Student: This site on the molecular chaperone Skp, from Bacillota, mixes greasy side chains with charged and polar ones. How can an antibody cover the former while compensating the latter for the water they lose?

The target sequence is: MKKAIATALMAAMMTVGTVGASFAAGLGTIDMAALLQKHPNYPKAMAQWRSDVEKAQKDFQDQVKKEKDPKAQQELAQKFNVQLNKQRIELFTPLEKDILEKTKAVKQEKGLDYVVLNGSVVDGQGQDITNDVAAKLK

The starting antibody Fv is: VH: EVQLVQSGAEVKKPGSSVKVSCKASGGTSDSLIISWVRQAPGQGLEWMGVIISIIDATNYAQKFQGRVTITADESTSTAYMELSSLRSEDTAVYYCARLHLLLKLLLSWGQGTLVTVSS VL: NFMLTQPHSVSESPGKTVTISCTRSSGSIISNSVQWYQQRPGSAPTTVIYEDFLLASGVPDRFSGSIDSSSNSASLTISGLKTEDEADYYCQSAEGGSAVLVFGGGTKLTVL

Co-folded model of the target and the binder:
Amino acid sequence: MKKAIATALMAAMMTVGTVGASFAAGLGTIDMAALLQKHPNYPKAMAQWRSDVEKAQKDFQDQVKKEKDPKAQQELAQKFNVQLNKQRIELFTPLEKDILEKTKAVKQEKGLDYVVLNGSVVDGQGQDITNDVAAKLK
Amino acid sequence: EVQLVQSGAEVKKPGSSVKVSCKASGGTSDSLIISWVRQAPGQGLEWMGVIISIIDATNYAQKFQGRVTITADESTSTAYMELSSLRSEDTAVYYCARLHLLLKLLLSWGQGTLVTVSS
Amino acid sequence: NFMLTQPHSVSESPGKTVTISCTRSSGSIISNSVQWYQQRPGSAPTTVIYEDFLLASGVPDRFSGSIDSSSNSASLTISGLKTEDEADYYCQSAEGGSAVLVFGGGTKLTVL
Repeated sequence: MKKAIATALMAAMMTVGTVGASFAAGLGTIDMAALLQKHPNYPKAMAQWRSDVEKAQKDFQDQVKKEKDPKAQQELAQKFNVQLNKQRIELFTPLEKDILEKTKAVKQEKGLDYVVLNGSVVDGQGQDITNDVAAKLK
Repeated sequence: EVQLVQSGAEVKKPGSSVKVSCKASGGTSDSLIISWVRQAPGQGLEWMGVIISIIDATNYAQKFQGRVTITADESTSTAYMELSSLRSEDTAVYYCARLHLLLKLLLSWGQGTLVTVSS
Repeated sequence: NFMLTQPHSVSESPGKTVTISCTRSSGSIISNSVQWYQQRPGSAPTTVIYEDFLLASGVPDRFSGSIDSSSNSASLTISGLKTEDEADYYCQSAEGGSAVLVFGGGTKLTVL
């Protein structure tokens, strides 16, 4: 019932202006890209990622020149690419979790029924809580 | 490391609905972020929508708005995609994929579920 | 919203180099990262390139990705073509601020 009502409430808000205040309280919107950019640990994550890439490229170059077999060279490259992908996911997953947990907290504080991403709302209605979420990021 | 297992193939009549399941296993995260992508025979990949289960947030492609419903059950780590008012052009393989929301990267794909809509 | 346009097909001989383009119709190609997927018949897609140029697990270094902001496009380049490279290739990007993914139309690579 509540999960299906978000779409119906947005349609009702578009057709009936007298419910606008109630709609603002019931539906929130967030901008995930903006929240990532505002996350206090984003600069550190990016710096560490660039460092990880530079180290992996250097280590790969040092090791691959010792390999004559093309299959062994390919396997070595694959090993470093798997490592880099894992490191990238490990660096950014905590930021994702933090943003979503703080979004849940703001949703609860404001008594919102639903949160949608920017671009999901047809008429642009809903309370933009991006800055409220950003304020909770440390 | 997260594996996605989808429900089996289905044959449907025009005008009916289909609900495809996607169960995630092997991960350590309690967050379920699942995107759905379909592919008609001989055609390309078509994004349908996403669910972010922890905040119960969904986003649908405009083409499917009003016909698609994506839901999730966190207790079973399962996402669902329901497509209503089926037509013959909805015949496709339907994939679920785990999304890293911030990187906009599909981390792992389900095996696909063939839905055939025959008139 | 935007579209990603790819050539419908490309073909080339073994040992040669092929480049598959992916042109963004509106907004900048650099506003979001570009992923590339390989799909063989009957299989789910697999990632070849993520974040414009990084190789995914199991992908040989003869695959490379690049961005050209002047043409608002991304490219997948495969050198030293092998018959196992024959597949469909899709680029993918996203809209900023949302979880909306956009796929290119796909390119069928034939290795003669």

Tutor: The structures and binding outcomes here are all computed, not measured. Numbering is sequential along each chain, with no antibody scheme. Initially, heavy-chain CDR-H2 covers Skp Leu100 and Leu117, CDR-H3 lies around Skp Phe92 and Glu96, and the light chain meets Skp Asn85 and Arg88.

Student: What does heavy-chain Leu101Arg + light-chain Tyr50Asn do to target engagement?

Tutor: Probably weakens it. Heavy-chain Leu101 rests against Skp Met32 and Glu96, while light-chain Tyr50 hydrogen-bonds to the backbone of Skp Asn85. The mutant has no reliable placement, but a charge beside methionine and a lost ring are both plausible costs.

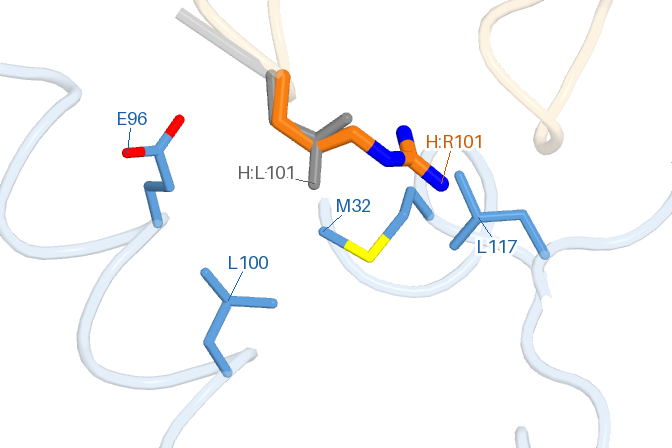
Heavy-chain Leu101Arg is overlaid on the earlier pose, old side chain gray, new orange, and Skp Met32, Glu96, Leu100 and Leu117 blue. These views use one predicted model apiece and draw its polar contacts as dashes; the text counts only contacts that most of the models share.

Student: Does light-chain Glu51Met + Ala99Thr leave binding intact?

Tutor: No, it impairs predicted binding, so the starting design stays. Methionine cannot keep the salt bridge from light-chain Glu51 to Skp Arg88. Light-chain Ala99 only grazes Skp Leu117, making the lost charge the likelier cause, though the new contacts are uncertain.

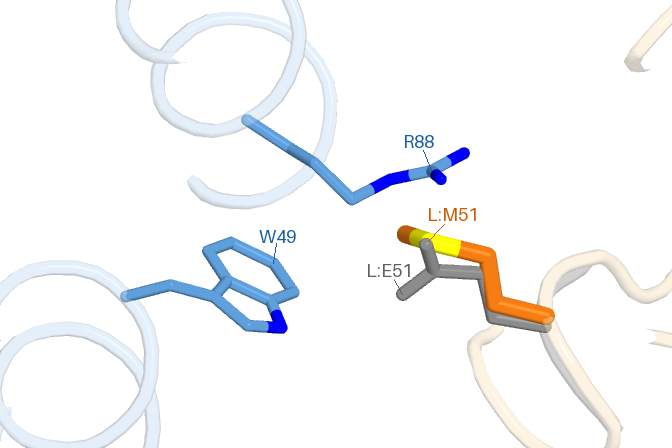
Light-chain Glu51Met is overlaid on the earlier pose near Skp Trp49 and Arg88.

Student: Does heavy-chain Asp30Ser + light-chain Gly97Pro leave binding unchanged?

Tutor: No, modelled binding goes up, and both mutations carry forward. Proline in CDR-L3 settles against Skp Asn118, which glycine only brushes. The antibody shifts, bringing heavy-chain Leu102 onto Skp Met32. Heavy-chain position 30 has no stable contact either way, but an indirect contribution remains possible.

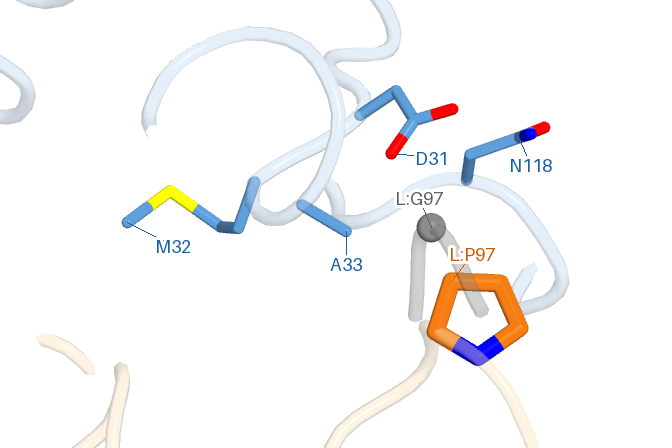
Light-chain Gly97Pro appears with Skp Met32, Ala33 and Asn118.

Student: Predict the consequence of heavy-chain Ser31Tyr + Ala57Met + light-chain Pro97Gly.

Tutor: Probably stronger engagement, making this the best design so far. Where serine skims Skp Leu100, heavy-chain Tyr31 lies against Skp Lys97 and Leu100 and hydrogen-bonds to Glu96, a ring and hydroxyl suiting that mixed surface. Heavy-chain Met57 reaches the hydrophobic Skp strand residues Val116 and Leu117. These gains apparently outweigh giving up the proline and, as the pose shifts, light-chain Leu55's contact with Skp Gln78.

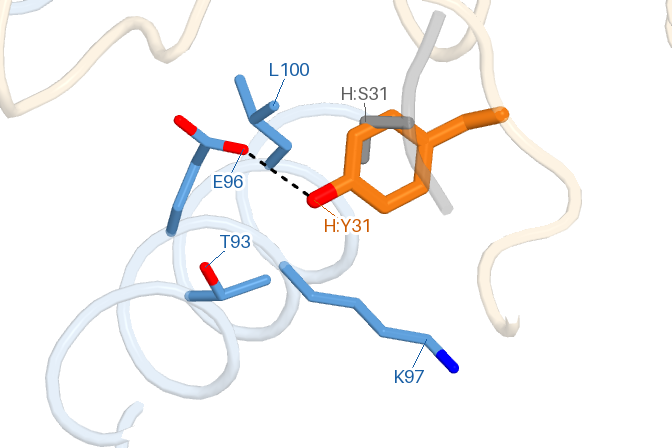
Heavy-chain Ser31Tyr appears with Skp Glu96, Lys97 and Leu100.

Student: Does heavy-chain Ile33Leu + Asp56Gly leave binding intact?

Tutor: No, it is predicted to impair binding. Leucine, branched differently, largely loses isoleucine's contact with Skp Glu96, and glycine drops aspartate's faint contact with Skp Lys107. Heavy-chain Tyr31 also loses its hydrogen bond. New bonds to Skp Ser120 and Asn85 seemingly cannot compensate.

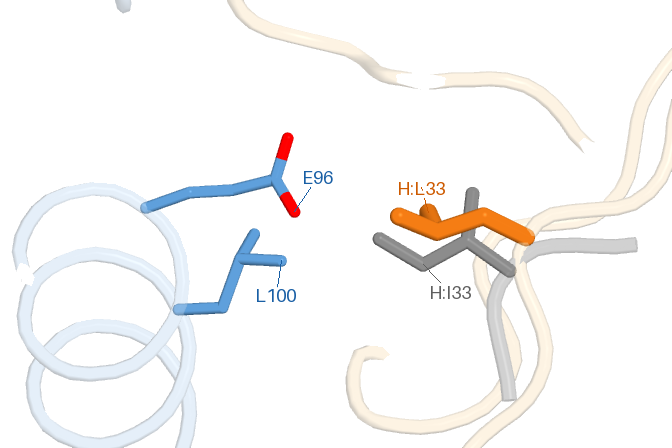
Heavy-chain Ile33Leu appears with Skp Glu96 and Leu100.

Student: Is binding unchanged by heavy-chain Tyr31Trp + Leu101Ile + Leu103Val?

Tutor: No, computed binding falls steeply, with no dependable pose. Tryptophan lacks the hydroxyl available to Skp Glu96. The leucines touch Skp Met32, Glu96 and Ile89, and replacements branching nearer the backbone may fit poorly there. No single mutation can be blamed.

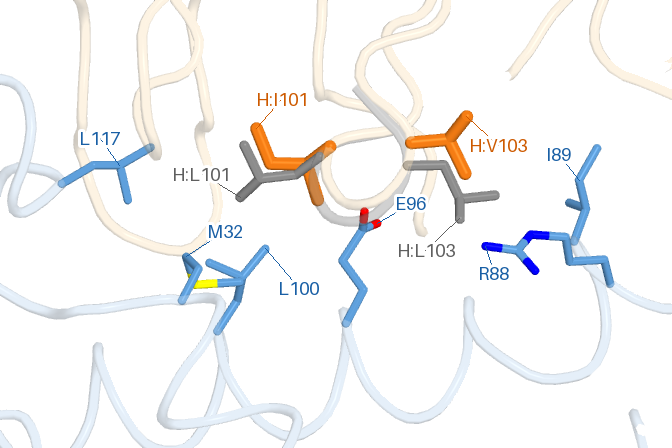
Heavy-chain Leu101Ile + Leu103Val is overlaid on the earlier pose near Skp Met32, Ile89 and Glu96.

Student: What should light-chain Tyr50Thr + Ala99Met do to engagement?

Tutor: Probably little, and neither is kept. Threonine still hydrogen-bonds to Skp Asn85 but lacks the ring's packing, while methionine makes fuller contact with Skp Leu117. The shifted pose adds light-chain contacts at Skp Asn85 and Gln78 but loses heavy-chain Tyr31's bond to Skp Glu96. Gains and losses may cancel.

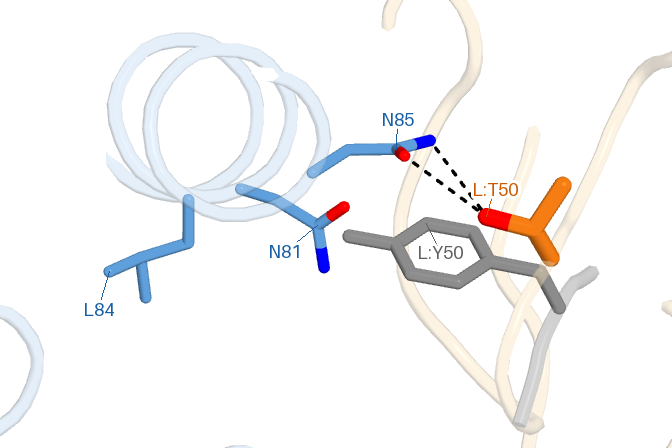
Light-chain Tyr50Thr appears with Skp Asn81, Leu84 and Asn85.

Student: Does heavy-chain Met57Ala + light-chain Ile30Gly leave binding intact?

Tutor: Yes, predicted binding is essentially untouched, and the best design so far stands. Alanine gives up the packing against Skp Val116 and Leu117, while light-chain position 30 has no lasting contact in either form. Methionine thus looks dispensable, hinting that heavy-chain Tyr31 matters more in their shared gain.

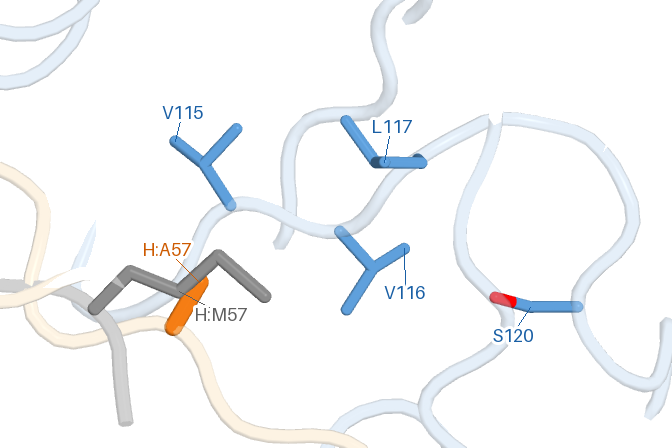
Heavy-chain Met57Ala appears with Skp Val115, Val116 and Leu117.

Student: Does heavy-chain Leu105Ser + light-chain Leu54Ile leave binding unchanged?

Tutor: No, predicted binding rises greatly, and both carry forward. Light-chain position 54 goes from brushing Skp Asn81 to leaning on Skp Arg88. As the antibody resettles, heavy-chain Arg98 forms a salt bridge with Skp Glu96, and heavy-chain Thr28 and Ile55 reach Skp Thr93 and Leu100, respectively. Some contacts go, including heavy-chain Tyr31's with Skp Leu100. Heavy-chain position 105 never holds a steady contact, so any contribution is presumably indirect.

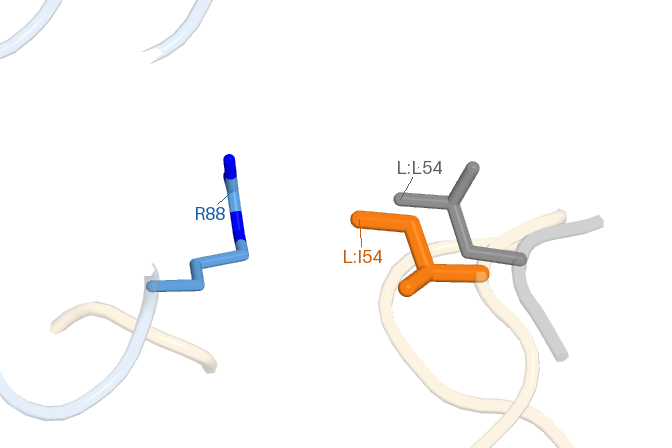
Light-chain Leu54Ile appears beside Skp Arg88, with the old binder overlaid on the new pose.

Student: Predict the consequence of heavy-chain Ile55Tyr + Leu103Tyr + light-chain Leu55Tyr.

Tutor: Probably much weaker engagement. Heavy-chain Ile55 fits against Skp Leu100, Thr103 and Lys104, and heavy-chain Leu103 against Skp Arg88, Ile89 and Phe92. Light-chain Leu55 makes backbone hydrogen bonds to Skp Asn81 and Asn85. Three bulky rings may crowd these spots, although no trustworthy pose emerges to show it.

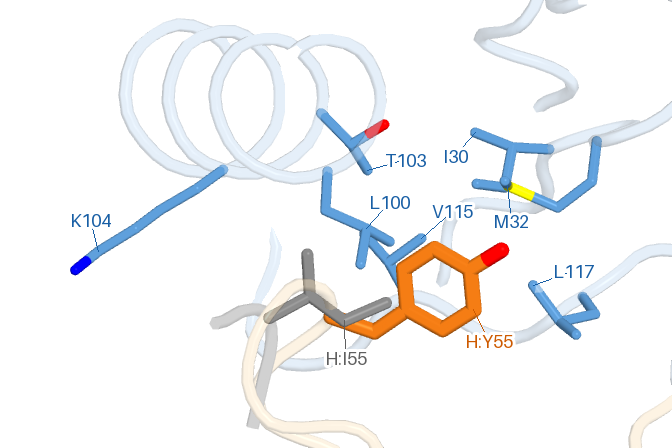
Heavy-chain Ile55Tyr is overlaid on the earlier pose near Skp Leu100, Thr103 and Lys104.

Student: Does heavy-chain Ile54Phe + light-chain Tyr50Phe leave binding intact?

Tutor: No, modelled binding suffers badly, and the new contacts are unresolved. Heavy-chain Ile54 nestles among Skp Leu100, Glu101 and Lys104, where phenylalanine may be too large. At light-chain position 50, phenylalanine has no hydroxyl to offer Skp Asn85. Either could matter.

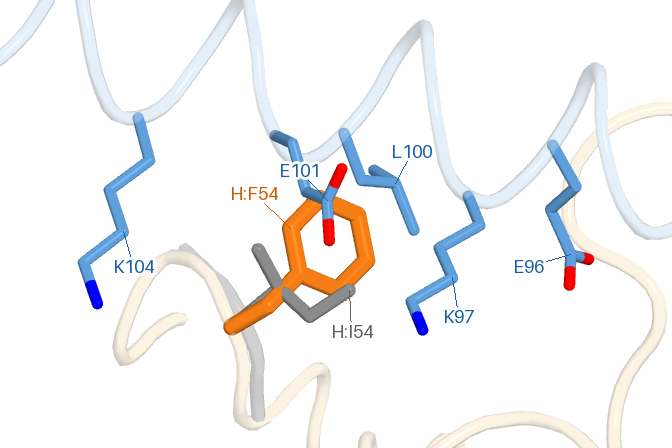
Heavy-chain Ile54Phe is overlaid on the earlier pose near Skp Leu100, Glu101 and Lys104.

Student: Is binding unchanged by heavy-chain Tyr31Met + Leu103Tyr?

Tutor: No, predicted binding drops sharply. Methionine touches Skp Lys97 and Leu100 but loses the hydrogen bond to Glu96. The new tyrosine keeps Skp Arg88 but leaves Ile89 and Phe92, suggesting that leucine suits this greasy patch better. The pose shifts, and heavy-chain Thr28, Ile33 and Ile55 lose contacts too.

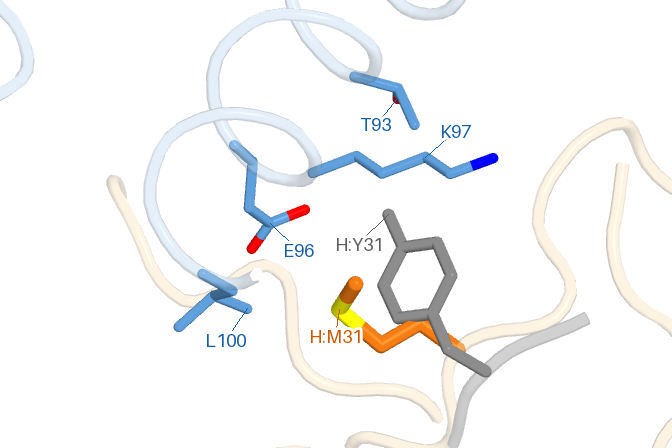
Heavy-chain Tyr31Met appears with Skp Glu96, Lys97 and Leu100.

Student: How should light-chain Tyr50Glu + Ser57Arg affect engagement?

Tutor: It probably weakens it greatly. Glutamate loses tyrosine's hydrogen bond to Skp Asn85 and its packing against Arg88. Arginine trades serine's contact with Skp Asn85 for a glancing one with Val82. Several heavy-chain contacts also vanish, though light-chain Glu51 gains packing against Skp Arg88. Charges without partners may be costly here.

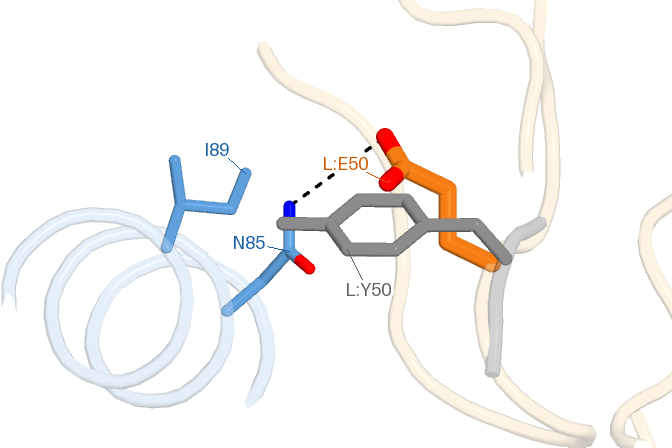
Light-chain Tyr50Glu appears near Skp Asn85 and Ile89, with the old binder overlaid on the new pose.

Student: Does heavy-chain Tyr31Ser + Asp56Gly + His100Asn leave binding intact?

Tutor: No, computed binding is severely impaired, with no convincing placement. Heavy-chain His100 lies against Skp Phe92 and hydrogen-bonds to Thr93 and Glu96, and heavy-chain Tyr31 bonds to that same glutamate. Smaller replacements probably cannot span this network. Glycine may also loosen CDR-H2 near Skp Lys107.

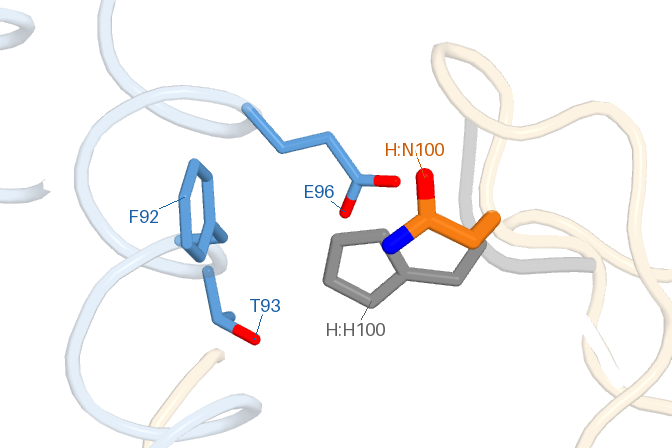
Heavy-chain His100Asn is overlaid on the earlier pose near Skp Phe92, Thr93 and Glu96.

Student: Does heavy-chain Ile33Val + Ile52Phe leave binding unchanged?

Tutor: No, expected binding falls a long way. Both isoleucines touch Skp Leu100, the first also meeting Skp Glu96 and the second Skp Leu117. Valine may leave a gap and phenylalanine may overfill its space, but the mutant's pose is too uncertain to tell.

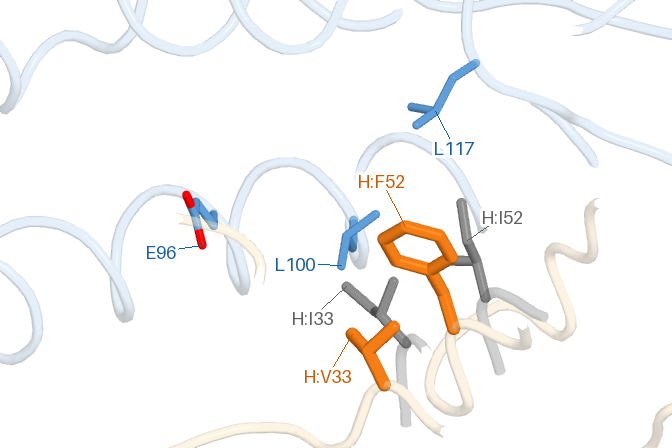
Heavy-chain Ile33Val + Ile52Phe appears with Skp Glu96, Leu100 and Leu117.

Student: Which design is best overall?

Tutor: The one carrying heavy-chain Asp30Ser + Ser31Tyr + Ala57Met + Leu105Ser + light-chain Leu54Ile. It is predicted to bind far better than the start, with a confidently modelled interface.

Its sequence is: VH: EVQLVQSGAEVKKPGSSVKVSCKASGGTSSYLIISWVRQAPGQGLEWMGVIISIIDMTNYAQKFQGRVTITADESTSTAYMELSSLRSEDTAVYYCARLHLLLKSLLSWGQGTLVTVSS VL: NFMLTQPHSVSESPGKTVTISCTRSSGSIISNSVQWYQQRPGSAPTTVIYEDFILASGVPDRFSGSIDSSSNSASLTISGLKTEDEADYYCQSAEGGSAVLVFGGGTKLTVL

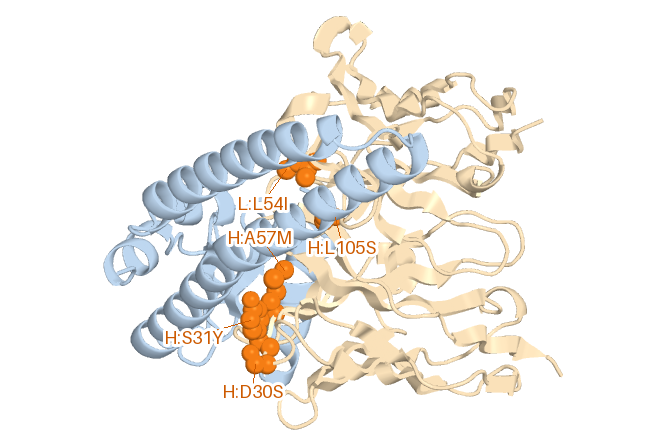
The final complex shows Skp in pale blue and the antibody in pale orange, with side chains that differ from the start as orange spheres.

Student: So what does this target want from a binder?

Tutor: The predictions favor polar partners for Skp Glu96, supplied by heavy-chain Tyr31, Arg98 and His100, surrounded by aliphatic side chains. Heavy-chain isoleucines 33, 52, 54 and 55 gather around Skp Leu100, while heavy-chain leucines 101 to 103 cover Skp Met32, Leu36, Ile89 and Phe92. They also favor a hydroxyl at light-chain position 50 for Skp Asn85, with light-chain Glu51 and Ile54 beside Skp Arg88. Heavy-chain position 57 seems more forgiving.

They disfavor aromatic rings at heavy-chain positions 52, 54, 55 and 103, new charges at packed positions, and stripping Skp Glu96 of its partners. Because every mutant combines mutations, each single-position preference remains an inference.